# A nanobody against a putative thymidylate synthase from Synechococcales

The nanobody covered a mostly helical patch on its target, a putative thymidylate synthase from Synechococcales. One helix presented an arginine, several aliphatic residues and two adjacent aromatic rings, with another short helical stretch alongside. All structures and binding effects described here were computed, not measured.

Target sequence, possibly a single domain: MNQRLQAESLLRVFVRGQLASFYWGQFASSLIDLGLSSDESVDVRVETNASSTRLWLTPKRGSERYVAIVHFNGSKLVCVQ

Starting nanobody: QVQLVESGGGLVQAGGSLRLSCAASGRTFSYSYMGWFRQAPGKERDIVAAISPTGRFTYYADSVKGRFTISRDNAKNTVYLQMNSLKPEDTAVYYCNAITFSDDDNDPKFSWGQGTQVTVSS

This is the structural model for those sequences.
């Protein structure tokens, strides 16, 4: 099982969940609030405020770090992965 | 593309229950975020409840929390809203909504049903 593929899949589902959540009212504050989870091989951090939400995934092994950001700029949502 | 048809609305006395259904057609239902919105006369359309494609994430407006339950049956391409302990302020047209993302990007596509009337009398 490829940890990069798992991380990229989780980031994609996070971004989509947060886009939907924002259309419903506000960004969610955690993976659990989005109905998502990760395994013990990855450290997870979510930071959310009224205009943006960010997910960091840091595998416990290796040097790669995965980030997704969803940001509302006052008129539309912008996503960075 | 998802086409949506709501049903199950009607007239009910306060304290009663109704179950709304939203039948979806199209290939992407199991991949769509589904929601219920409502609009009372003279008011803006407001979110009521929403559910993720797998059903593991649900959202409820504070005004309905504990009284309404959203669910989905992906085999039947249907989303439901169970409404219990209904109040006159729940009177509105209820709309089903779908948010669908393509595999290529995160651009959402929105679909709306035509709505079903719910009237709660005291």
């Amino acid at each position: 099982m490829n940890q990069r593929l798992q991380a990229e899949s989780l980031l994609r589902v996070f971004v989509r969940g947060q886009l939907a959540s924002f259309y419903w009212g506000q960004f969610a504050s955690s993976l659990i609030d989005l109905g998502l989870s990760s395994d013990e091989s990855v450290d997870v951090r979510v930071e959310t405020n009224a205009s943006s939400t960010r997910l960091w995934l840091t595998p416990k092994r290796g040097s790669e770090r995965y980030v997704a950001i969803v940001h509302f700029n006052g008129s539309k949502l912008v996503c960075v992965q | 593309q998802v086409q949506l048809v709501e049903s199950g609305g009607g007239l009910v006395q306060a304290g009663g229950s109704l179950r709304l259904s939203c039948a979806a057609s199209g290939r992407t239902f199991s991949y769509s975020y589904m929601g219920w919105f409502r609009q009372a006369p003279g008011k803006e359309r407001d979110i009521v409840a929403a559910i993720s494609p797998t059903g593991r994430f649900t959202y409820y407006a504070d005004s309905v929390k504990g009284r309404f339950t959203i669910s989905r049956d992906n085999a039947k391409n249907t989303v439901y809203l169970q409404m219990n302990s209904l109040k006159p302020e729940d009177t509105a047209v209820y709309y089903c909504n779908a948010i669908t993302f393509s595999d290529d990007d995160n651009d959402p596509k929105f679909s709306w049903g035509q709505g079903t009337q719910v009237t709660v009398s005291s």

Numbering runs sequentially along each chain and follows no antibody scheme. Each design was made from the baseline, the best sequence up to that point, and compared with it.

## The helix face from target V15 to W24

The first design combined I99L, D105W and P108R in CDR3. I99 had rested on target A20 and Y23, P108 on Y23, and the D105 backbone had hydrogen-bonded to target R16. The predicted effect was a far looser hold. The binder could not be placed reliably, so no single replacement could be blamed.

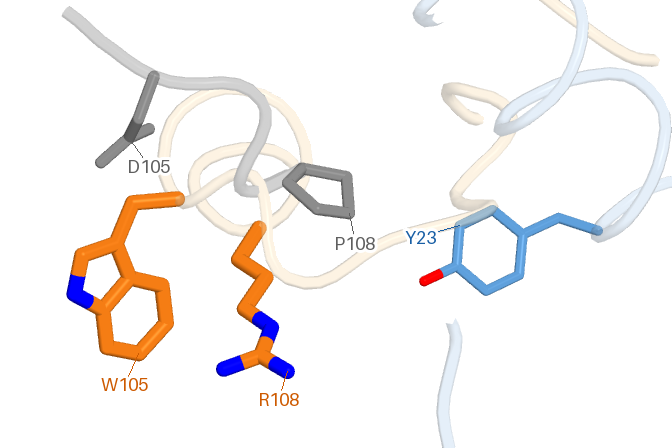
D105W and P108R near target Y23, overlaid on the baseline pose, with old side chains gray, new ones orange and target residues blue. Dashes in these pictures mark polar contacts in a single prediction; the text counts only contacts that most of the models share.

Next came A50W, I51F and D105E. In CDR2, A50 had packed against target W24 and I51 had grazed it, while D105 bonded to target R16. With these replacements, the binder was expected to bind far less tightly. No dependable pose emerged, though a tryptophan in an alanine's space could have crowded W24.

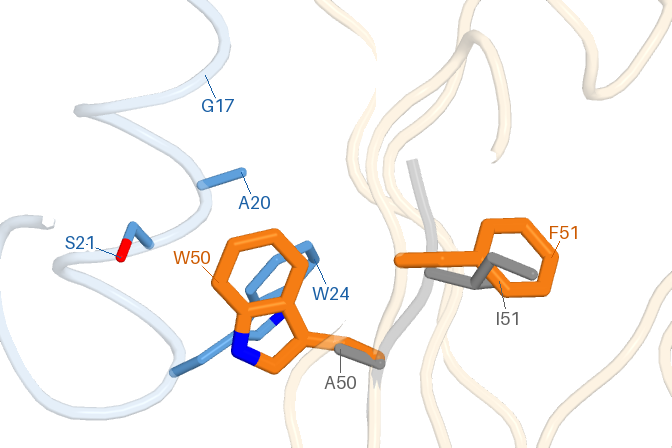
A50W and I51F on the baseline pose, beside target G17, A20, S21 and W24.

I99V, F101D and N106F altered the I99 contact with target A20 and Y23 and two neighbouring ones. F101 had lain against target R16 and L19, and N106 had touched target V15 and hydrogen-bonded to R16. The set was computed to be strongly unfavorable for binding. Its geometry was uncertain, but any attraction between aspartate and R16 may have been poor compensation for a lost ring.

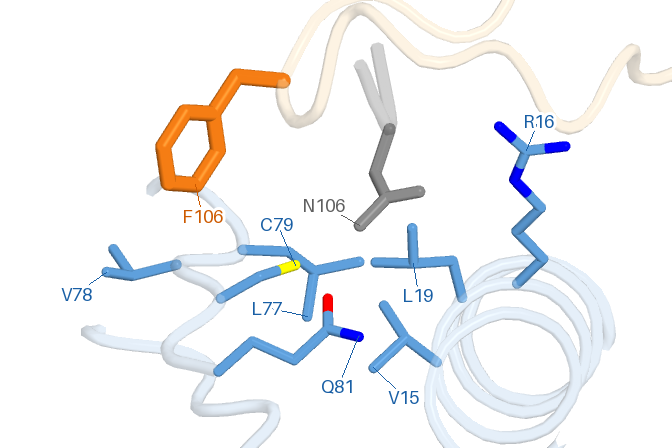
N106F on the baseline pose, with target residues including V15, R16 and L19.

Y33W, I51T and F101Q brought in CDR1. Binder Y33 had spanned target R16, G17, A20 and W24 and hydrogen-bonded to the G17 backbone; I51 had brushed W24, and F101 had covered R16 and L19. My read of the prediction was a large loss in affinity. Without a reliable pose, I could only suspect the cost of disturbing two aromatic contacts together.

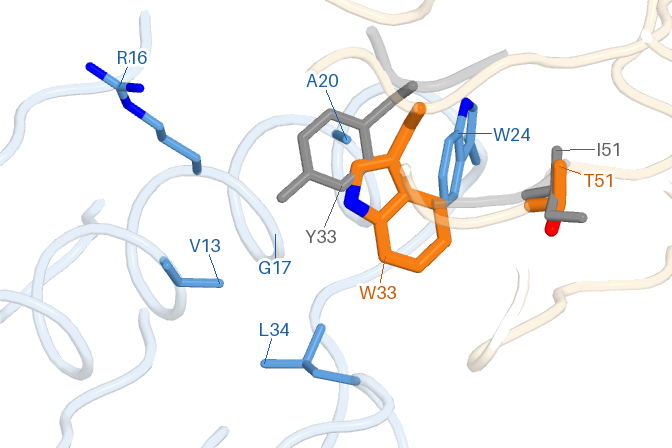
Y33W and I51T on the baseline pose, near target R16, G17, A20 and W24.

F101E and F110Y replaced two CDR3 phenylalanines, the first on target R16 and L19, the second on Y23. This variant was predicted to bind far less tightly than the baseline. Its placement was unresolved, although a carboxylate would plausibly sit badly against target L19.

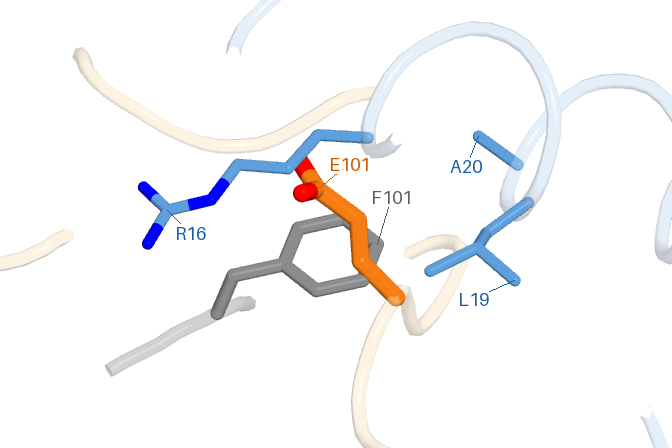
F101E on the baseline pose, beside target R16, L19 and A20.

F57W, I99V and N106Y reached across the site. F57 had contacted target W24, D33 and L34, I99 had met A20 and Y23, and N106 had met V15 and R16. The modelled hold became far looser, with no trustworthy contacts to explain it. Possibly a ring at binder position 106 could not reproduce asparagine's compact hydrogen bond.

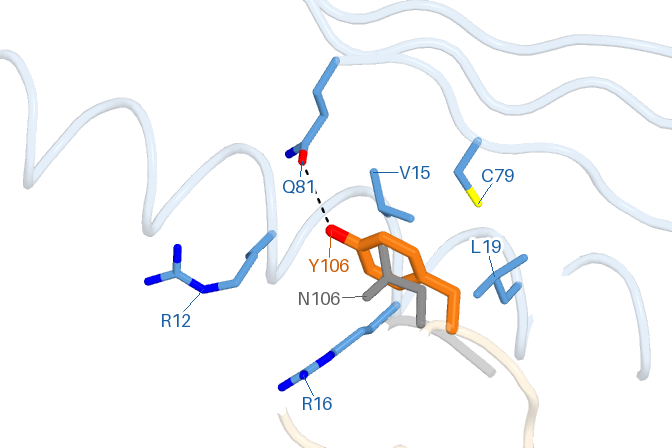
N106Y with target R12, V15, R16 and L19.

A50V and F101Y modestly enlarged the alanine against target W24 and the ring against R16 and L19. With this pair, binding was expected to be far weaker, and no convincing arrangement was found. At least one of these positions may have had little room to spare.

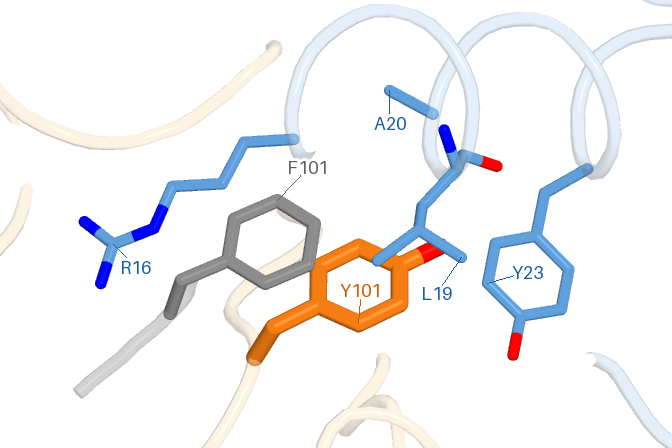
F101Y on the baseline pose, near target R16, L19, A20 and Y23.

## Around target R16 and the edges of the patch

Y33W, Y59V and S102E changed the tyrosine over target G17, another that skimmed target W24, and a serine whose backbone bonded to target R16. The computed effect on binding was unfavorable. V59 still skimmed W24, and E102 kept the backbone bond. W33 retained target G17, A20 and W24 but lost the R16 packing and the G17 hydrogen bond, while binder D105 lost its bond to R16. That thinner network probably contributed.

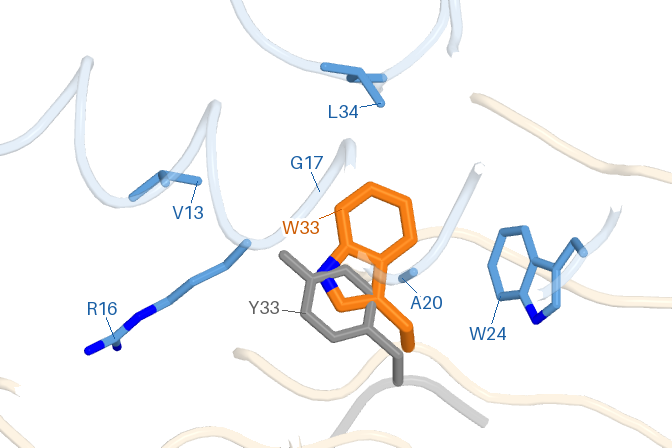
Y33W among target R16, G17, A20 and W24.

N106S and F110N shortened the side chain at target V15 and R16 and removed the ring against target Y23. Taken together, they were predicted to bind less tightly than the baseline. The new contacts could not be established, but smaller polar residues would presumably cover less of the helix.

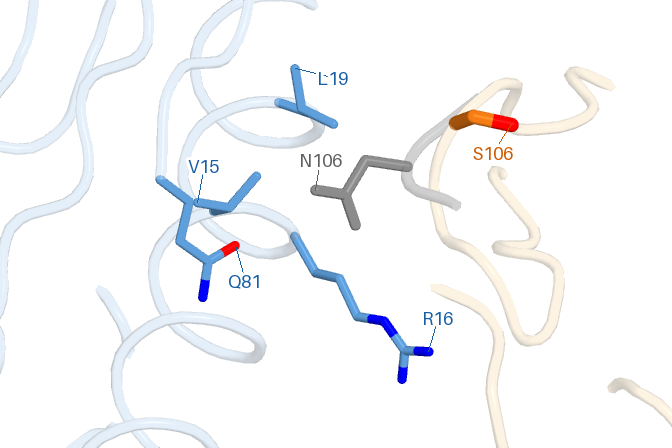
N106S beside target V15, R16, L19 and Q81.

F57V, S102G and D105S trimmed the ring on target W24, D33 and L34, along with two residues whose backbones bonded to target R16. The predicted hold was tighter, and this design became the baseline. V57 touched only L34, both backbone bonds survived, and binder P108 lost its contact with target Y23. These contacts did not explain the gain, though they illustrated that a backbone bond can outlast a side-chain replacement.

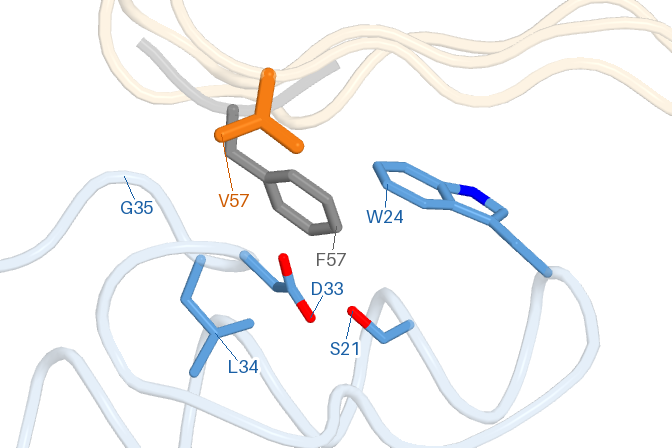
F57V with target S21, W24, D33, L34 and G35.

On that baseline came Y33F, V57K and F101M. Y33 had lain across target R16, G17, A20 and W24, V57 against L34, and F101 against R16 and L19. With these three, the binder was expected to bind far less tightly. No clear pose resulted, leaving the missing hydroxyl, the added charge and the lost ring all as candidates.

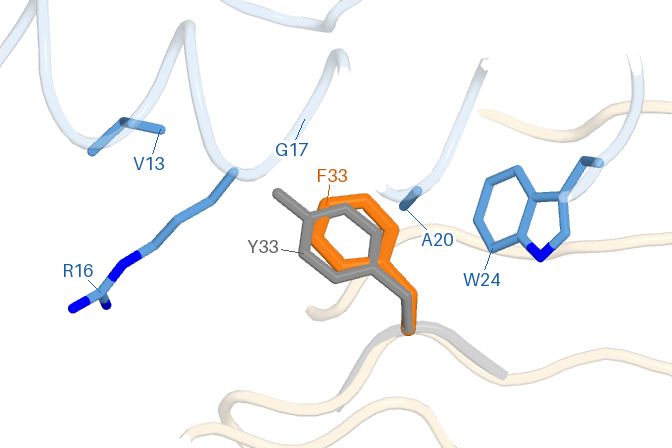
Y33F on the baseline pose, near target V13, R16, G17, A20 and W24.

Y33P, G102Q and S105Q replaced the same central tyrosine and two backbone partners of target R16. The calculation came out strongly unfavorable for binding and gave no reliable geometry. Proline could hardly have covered the tyrosine's footprint, and it may also have distorted CDR1.

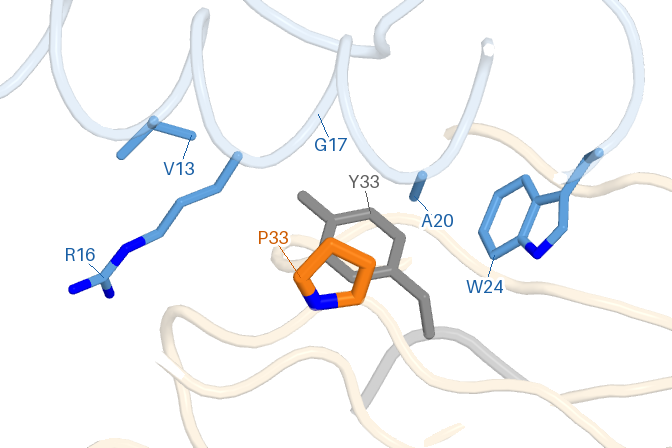
Y33P facing target V13, R16, G17, A20 and W24.

## CDR1, CDR2 and the surroundings of target W24

Y31D, V57Y and Y59R involved lightly engaged positions. Y31 had no persistent contact, V57 touched target L34, and Y59 only grazed target W24. I read the prediction as a gain in affinity, and all three were carried forward.

D31 stayed out of steady contact. Y57 hydrogen-bonded to target S21 and packed against S21, W24, D33 and L34. R59 lay against target W24 and Q26 and bonded to the backbones of S21 and Q26. Arginine suits such a site because it can lie along a ring while donating hydrogen bonds to carbonyls. The broader CDR2 contact likely helped, although no replacement was tested alone.

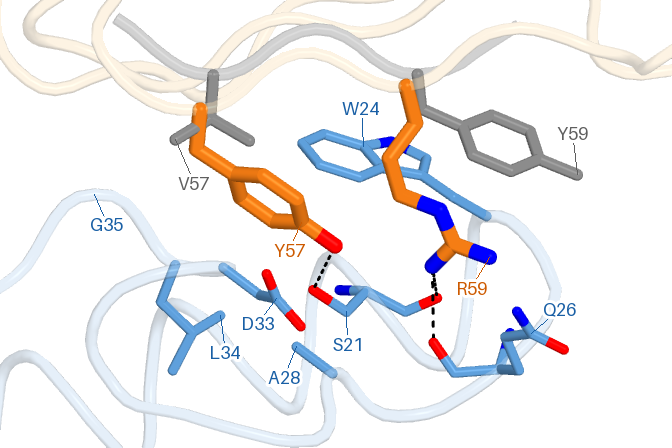
V57Y and Y59R with target S21, W24, Q26, D33 and L34.

S32A and S52I replaced two serines, the first without a lasting target contact and the second just reaching target W24. This variant was predicted to bind more tightly than the baseline and took its place. A32 made no steady contact, whereas I52 packed against W24. Binder R59 gained a hydrogen bond to target S21 as Y57 lost its contacts there, and binder R56 left target G35. Extra nonpolar cover on the tryptophan may have outweighed those losses, though an indirect effect of A32 remained possible.

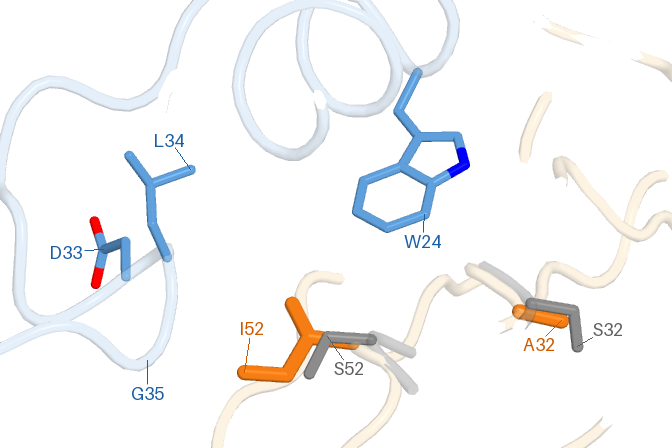
S52I and S32A with target W24, D33, L34 and G35.

Y33D, Y57F and F110I changed three binder aromatics. Y33 had covered the helix and bonded to the target G17 backbone, Y57 now rested on target D33, and F110 lay on target Y23. The modelled hold was far looser. The binder had no well-defined placement, but a short, charged side chain seemed a poor match for target G17 and A20.

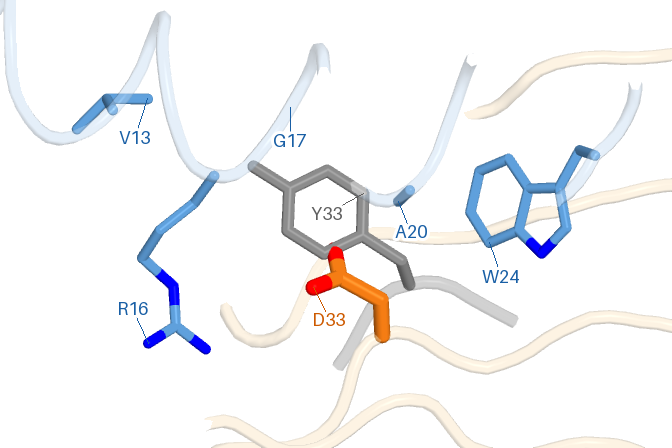
Binder Y33D near target V13, R16, G17, A20 and W24.

Y33F, Y57G and R59G removed the hydroxyl directed at target G17, the ring on target D33, and the arginine engaging target S21, W24 and Q26. With these replacements, binding was expected to be far weaker. F33 kept the packing without the hydrogen bond, G57 only brushed target L34 and G35, and G59 had no stable contact. Binder I52 picked up G35, and N106 shifted from target V15 to L19. Stripping CDR2 was probably costly, but its share could not be separated from that of the hydroxyl.

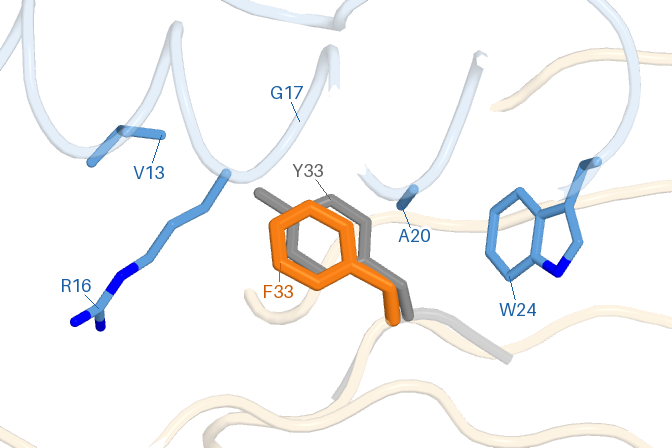
Y33F beside target V13, R16, G17, A20 and W24.

## The interface as a whole

The best design was the one completed by S32A and S52I, which also carried Y31D, F57Y, Y59R, S102G and D105S relative to the start. It was predicted to bind far better than the starting nanobody, with moderate confidence in the modelled interface.

Final nanobody: QVQLVESGGGLVQAGGSLRLSCAASGRTFSDAYMGWFRQAPGKERDIVAAIIPTGRYTRYADSVKGRFTISRDNAKNTVYLQMNSLKPEDTAVYYCNAITFGDDSNDPKFSWGQGTQVTVSS

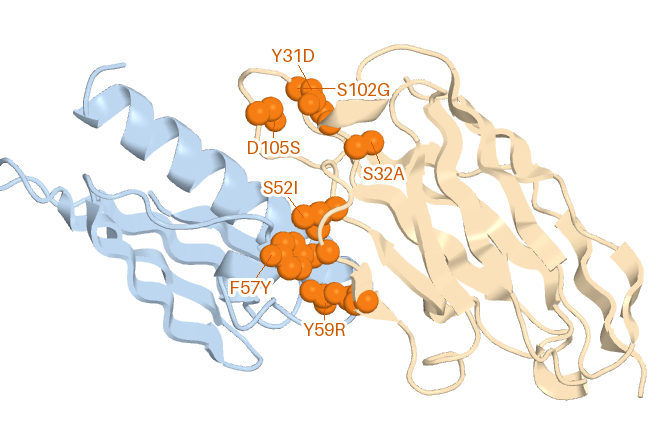
The final complex, with the target pale blue, the binder pale orange and side chains that differ from the start as orange spheres.

The predictions favored a binder that covered the target helix with tyrosine at 33, isoleucine at 99 and phenylalanines at 101 and 110. Target R16 was held by binder N106 and the backbones of G102, D103 and S105, with small side chains acceptable at 102 and 105. Around target W24, the preferred arrangement was nonpolar packing from binder I47, a small A50 and I52. Arginine at 59 added hydrogen bonds to target S21 and Q26, while position 57 was more permissive, appearing as both valine and tyrosine in improved designs.

The changes to avoid, on these predictions, were enlarging binder A50, reducing 57 and 59 to glycine, and replacing Y33, I99, F101, N106 or F110, even conservatively. Every design containing such a change fared worse, but each carried several replacements, so the evidence is firmer for the combinations than for any single position.